# Fitting a helical minibinder to Pyrin domain-containing protein 2

A tryptophan, flanked by an aspartate and a cluster of leucines and valines, marks this site on the target, Pyrin domain-containing protein 2.

Target sequence: MASSAPLDFDLLNLLEQLNQDELSTFKALVRTLALQNELQQVSPVELDQAGGKQLAEILTTRCPRDWVEVVAIQVFVKMNRAELSERVKDQLRERALKSLQANKPPSSGMTWTEKPPREDLEEILQRLEEREP

Starting binder, 79 residues: SEKEYRKKARRLFALLRKKIKKAAKNGMSPKEKRKFFRTMFREMRENGFTEEEKSALILYAVDNGIDFFEAEFEVRQSQ

In silico complex, binder last:
């Protein structure tokens, strides 16, 4: 049964930016990071043979989302692809802000052409802690 | 009741936030870092944390230098 719950939607895009050697490195590092049974539903042969598209599908449908996100952040750094790691972090930050921004008074400005300012993570955590779930 | 369950999750969020800060201050072996994430993931999943809450805690742990790799990287290179 395939999970329809989205990982951060761009994992496919990020993995497609890896060349074949980098993709092989990503797969090897992912295997070393299983903490429990995160890869239990993934055969080693299937993982080894996966292209970028197939790998993204495997990770998003057969592995726990929280683990995949931490793994992607850390593996991209280790592979000297920190810009891809920062893209994962930015997407997580936007997700963390999602419900907080929905309750925020709208700014008086129009839609901006540049990305909005980054909120401090400590402030985001404090606002989430104070919010009724 | 559902209200009590939500209150418990909010308290656990605050506790996890504090645990991350304490762990970063005290330092952890690579084995302890892996156990920390395993425990954190389990607690978030079992206590119904929102995706927003999970994302914030994951970022906080990573920003505080809690990662999986340092000792395993060294061991593999020596092989």

The binder's second helix lies against that tryptophan, target W67. Its first helix follows the target's glutamate-rich end, its third lies near target L92 and L121, and a following loop reaches target Q74.

All structures and binding effects here are computed, and however plausible, none has been measured. Each design changes residues of the parent, the best binder so far, and its changes are kept only if it becomes the new parent.

## The acidic helix and the charged rim

With A14P+D67N+E70P, the modelled interface improves, and this design becomes the parent. Binder position 14 still rests on target E129, position 67 still meets target Q74, and position 70 has no lasting partner. The contacts do not explain the gain, though proline may usefully restrict the backbone.

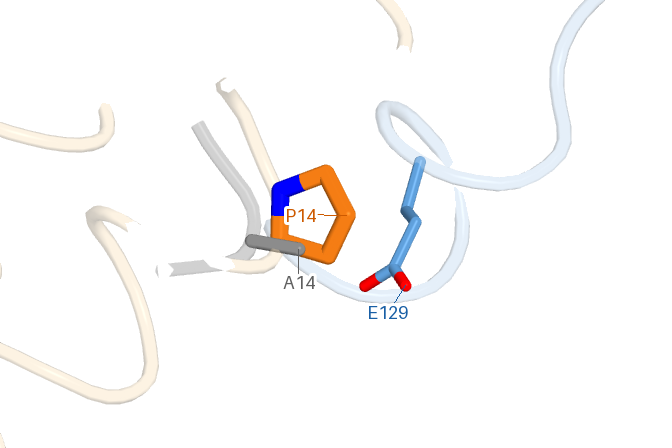
A14P beside target E129, with the old side chain gray, the new one orange and the target blue. Only one of the repeated predictions is pictured each time, with dashes for its possible hydrogen bonds; the text follows the consensus of the predictions, so the two can differ.

K21R+E53Y is a much poorer predicted binder. In the first helix, arginine only grazes target E122, where lysine formed a salt bridge. The third helix's new tyrosine leans on target L128 and hydrogen-bonds to its backbone, while binder S55 leaves target A96. The additions apparently cannot offset the losses.

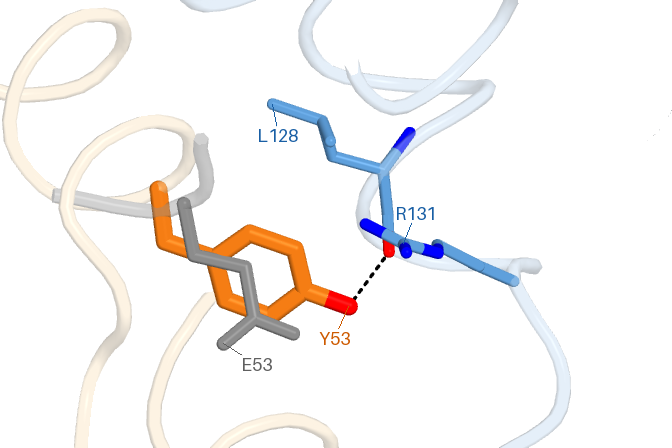
E53Y with target L128 and R131.

R45Q+E52K ranks far worse. Neutral glutamine gives up the second helix's salt bridge to target D66, and lysine keeps target A96 but loses S99. Target D66 now pairs with binder K54, but also lies near binder E51, a likely source of repulsion.

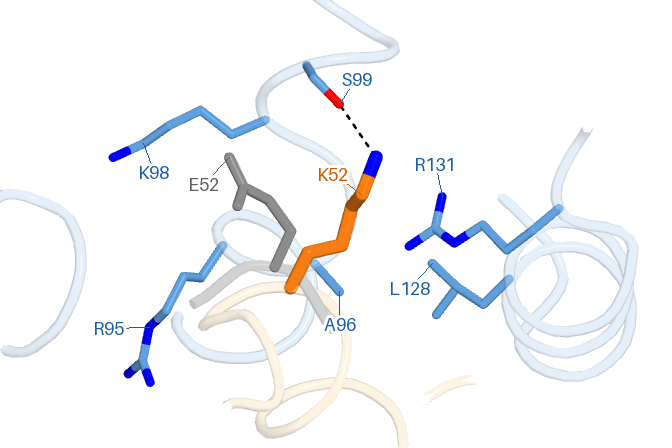
E52K among target R95, A96, K98 and S99.

## The hydrophobic patches

F37Y+F68M is predicted to stabilize the complex and is carried forward. Binder position 37 stays against target V70. In the loop, methionine retains target L33 and V71, V70 and a backbone hydrogen bond to Q74, but gives up W67. Binder N67 also eases off target Q74. A flexible side chain may suit this patch, though neither change is tested alone.

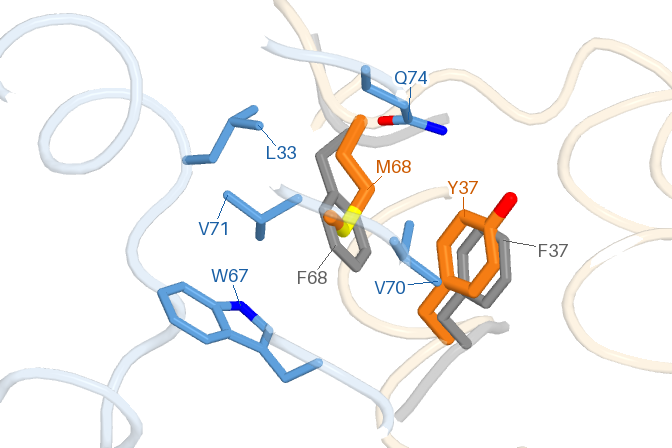
F37Y+F68M with target L33, W67, V70, V71 and Q74.

The modelled interface deteriorates sharply with S55V+L59T, leaving no reliable placement for the binder. In the parent's third helix, S55 hydrogen-bonds to target R95, and L59 nestles among target K89, R93 and L121. Both replacements branch near the backbone, which helices tend to disfavor, and threonine lacks leucine's nonpolar reach.

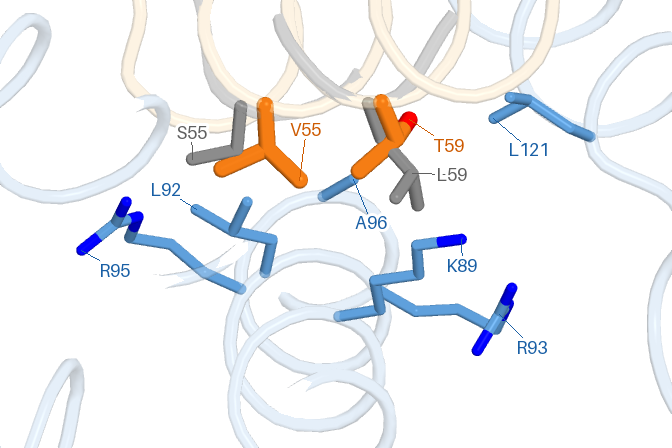
S55V+L59T laid onto the parent's pose, near target K89, L92, R95 and L121.

R10Q+R38Y+M68P ranks worse. Glutamine keeps a hydrogen bond to the target backbone at R131 but not E129, and tyrosine abandons target L35 and a salt bridge to target E38. Proline merely skims the patch that methionine filled, and the loop's backbone bonds to target Q74 disappear. Any of these losses could contribute.

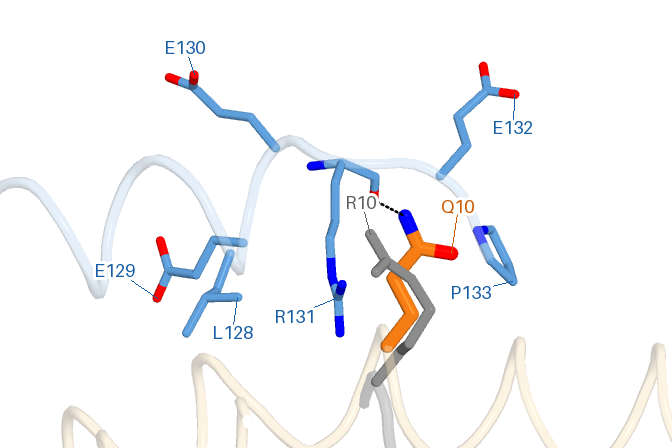
R10Q beside target L128 through P133.

S55V+L57Y+N67H is predicted to destabilize the complex. Tyrosine gains target L125 and a hydrogen bond to target E129, while histidine stays marginal. Valine, however, has no hydroxyl to offer target R95, and binder R45 loses its salt bridge to target D66. These losses may outweigh the gains.

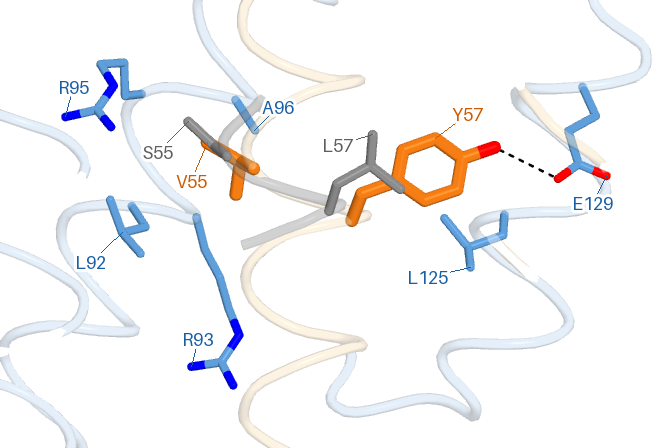
S55V+L57Y with target L92, R95, L125 and E129.

## Salt bridges and the aromatic edge

R45E+D63G makes a far poorer predicted binder, with no dependable bound structure. In the parent, these positions pair with target D66 and K89 respectively. Glutamate would set acid against acid, while glycine would remove the other pairing and could loosen the third helix.

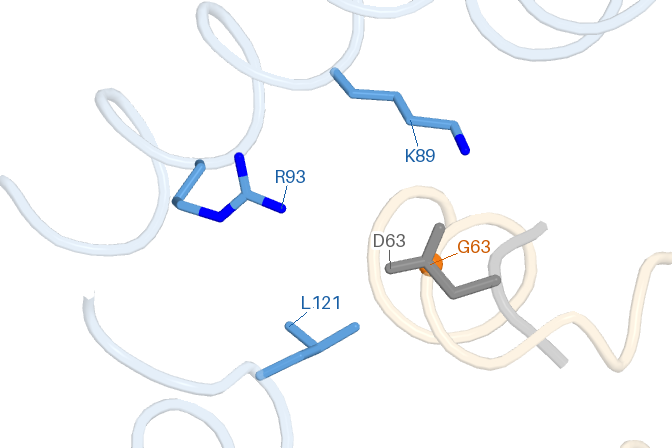
D63G laid onto the parent's pose, near target K89, R93 and L121.

R17K+F69Y ranks far worse, and its position on the target is uncertain. The parent's R17 bridges target E122 and E129 and hydrogen-bonds to Q126, a network that lysine's single amino group probably cannot span. Binder F69 sits among target L29, L33 and V75, where a hydroxyl could be costly to bury.

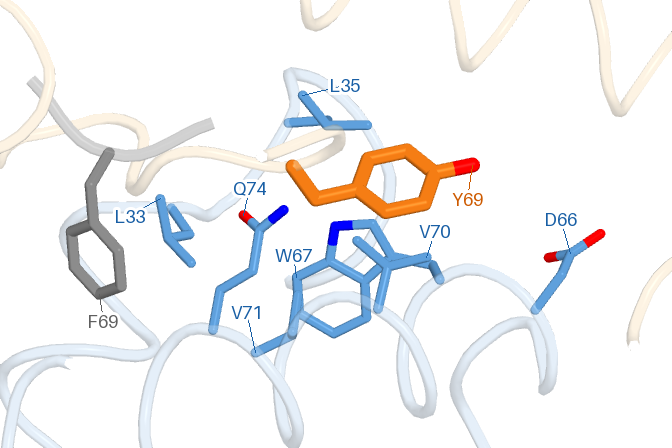
F69Y laid onto the parent's pose, near target L33, V70, V71 and Q74.

Y37F+T39E leaves the modelled interface about as good as before, so the parent stays. Either ring at binder position 37 covers target V70, and position 39 has no steady partner. The tyrosine hydroxyl seems dispensable, hinting that methionine mattered more in F37Y+F68M.

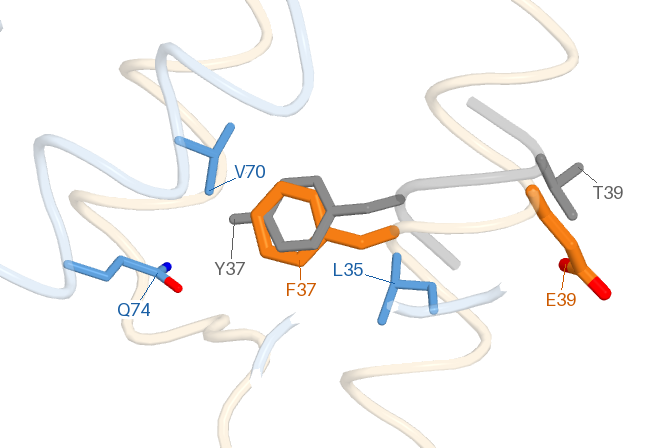
Y37F+T39E with target L35, V70 and Q74.

## Along the binder's third helix

With S55V+N67E, the modelled interface deteriorates. The loop gains a salt bridge to target K78, but valine again forfeits the hydrogen bond to target R95. Binder R17 also sheds hydrogen bonds, and binder R45 parts from target D66, so the cost may extend beyond the changed positions.

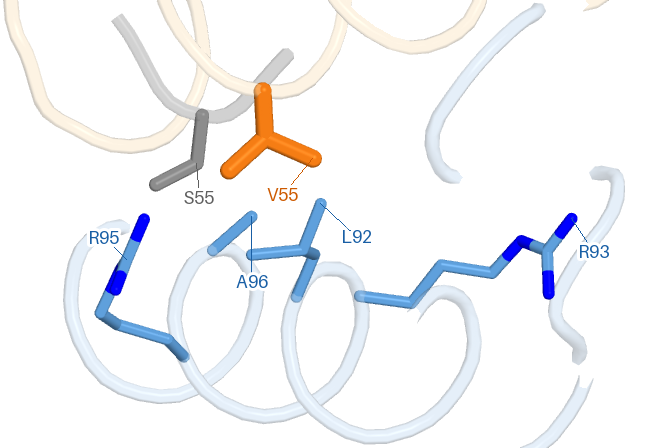
S55V among target L92, R93, R95 and A96.

E52V+I58P+L59A is predicted to destabilize the complex greatly, and no trustworthy arrangement emerges. In the parent, E52 meets target A96 and S99, I58 meets target D66, and L59 reaches target L121. Proline probably disrupts the middle of this helix, while alanine would leave much of leucine's space empty.

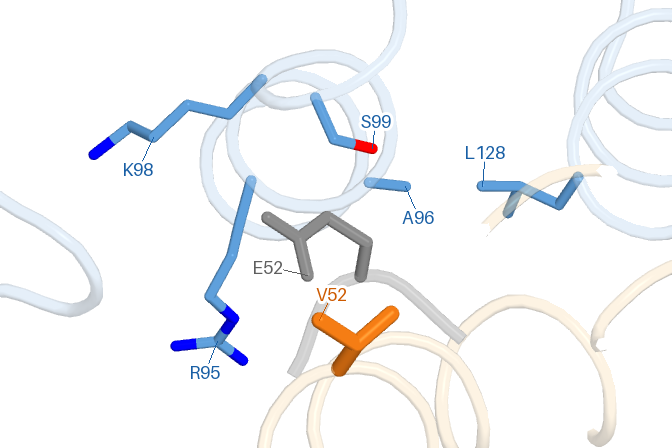
E52V laid onto the parent's pose, near target R95, A96 and S99.

R45P+E52D ranks much worse. Aspartate hydrogen-bonds to target S99 and N103, but proline removes the salt bridge to target D66 and may distort the second helix. The binder shifts, and its first helix loses contacts with target Q126, E129 and R131.

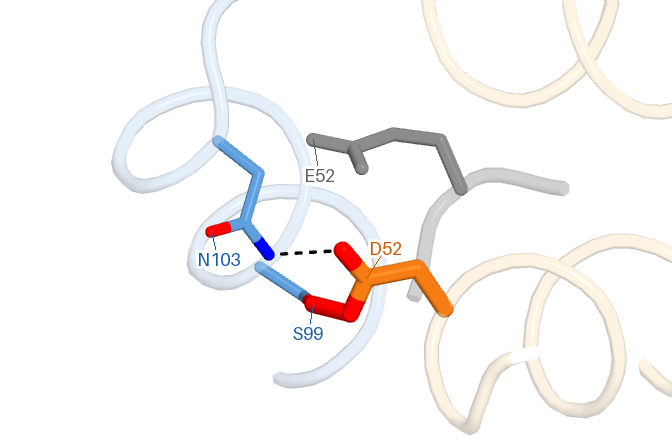
E52D with target S99 and N103, the parent laid onto the new pose.

## The outer face of the first helix

Y5K+K19R is a better predicted binder and becomes the parent. Neither position touches the target steadily before or after, so direct contacts offer no explanation. Extra positive charge might complement the target's acidic end from a distance.

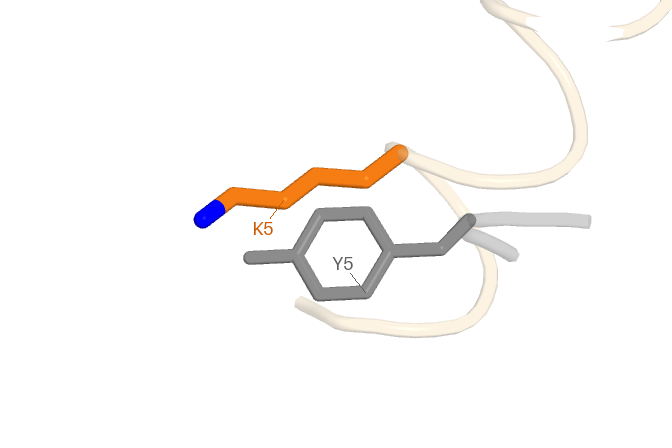
Y5K, with no target residue close enough to draw.

## Around the target's tryptophan

R45Y+L57Q makes the modelled interface deteriorate markedly. Tyrosine loses both arginine's contact with target P64 and its salt bridge to target D66. Binder position 57 still only brushes target L125, while binder R10 and R34 lose hydrogen bonds to the target backbone. The missing charge at position 45 is again a plausible cause.

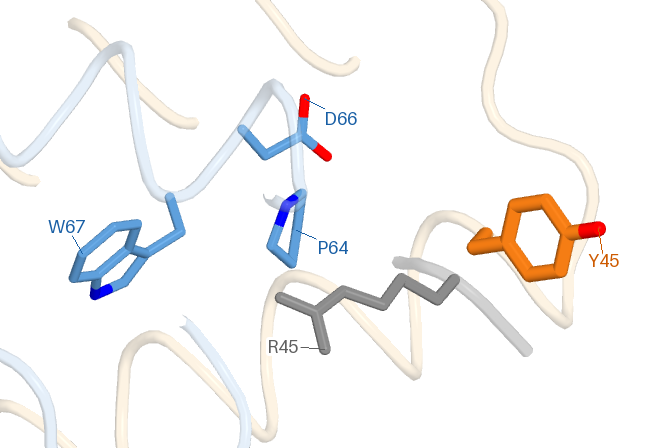
R45Y beside target P64, D66 and W67.

F41Y+E53P+D63M ranks far worse and cannot be placed with confidence. The parent's F41 fits among target L35, D66, W67 and V70, where a hydroxyl may be unwelcome. Proline could also distort the third helix, and methionine cannot keep the salt bridge to target K89.

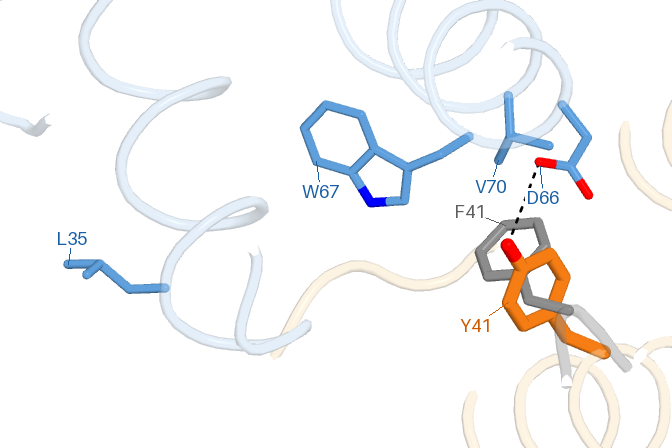
F41Y laid onto the parent's pose, near target L35, D66, W67 and V70.

Y37F+F41L yields a poorer predicted binder. The smaller leucine still touches target D66 and W67 but no longer reaches L35 or V70. Since Y37F was tolerated earlier, F41L is the likelier cause, although this parent's Y37 has a hydrogen bond to target Q74 that is also lost.

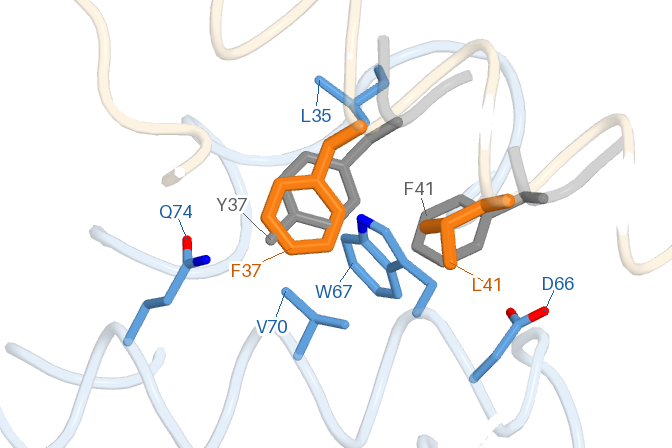
Y37F+F41L with target L35, W67, V70 and Q74.

## The loop and the target's leucine-lined helix

R42L+E51D+F69I ranks about level with the parent and is not kept. Binder position 42 had little contact to lose, and aspartate preserves the salt bridge to target R65. Isoleucine retains target L33, Q74 and K78 and adds V75, suggesting that nonpolar bulk serves here without a ring.

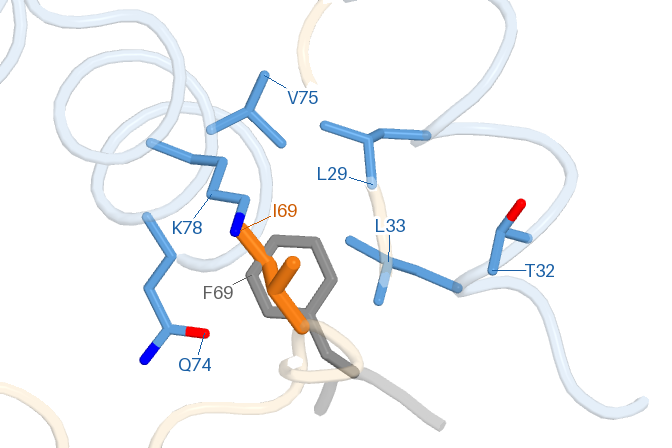
F69I among target L33, Q74, V75 and K78.

R6L+P14M+A56G is predicted to destabilize the complex. Leucine gains target P133 and methionine stays on target E129, but binder R10 loses its hydrogen bond to the backbone of target L128. Glycine gives up light contacts with target A96 and I124 and may make the third helix less stable. No cause is isolated.

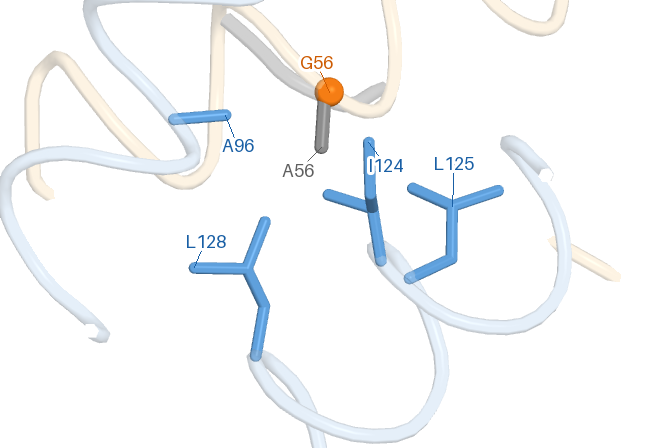
A56G near target A96, I124, L125 and L128.

## The whole interface

The best design carries Y5K+A14P+K19R+F37Y+D67N+F68M+E70P. It ranks far better than the start, and its interface is predicted with confidence.

Final sequence: SEKEKRKKARRLFPLLRKRIKKAAKNGMSPKEKRKFYRTMFREMRENGFTEEEKSALILYAVDNGINMFPAEFEVRQSQ

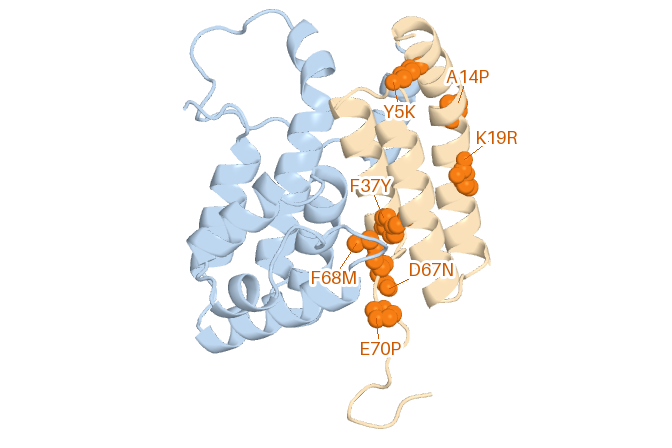
The final complex, with the target pale blue, the binder pale orange and side chains that differ from the start as orange spheres.

The predictions favor a nonpolar center edged by complementary charges, although changes always came in groups, so each position's role is an inference. On the binder, that means phenylalanine at 41 against target W67, an aromatic ring at 37, methionine at 68, a bulky nonpolar residue at 69, and I58 and L59 in an unbroken third helix. Binder F13 and Y60 cover target L125 but were never varied.

Around that center, the models prefer arginine at binder position 45 for target D66, arginines at 10 and 17 and lysine at 21 for the acidic end, and acids at 51 and 63 for target R65 and K89. Serine at 55 supplies a small hydrogen-bonding partner for target R95. The predictions disfavor removing the positive charge at 45, placing valine at 55, shrinking 41 or 59, and putting proline or glycine into the third helix.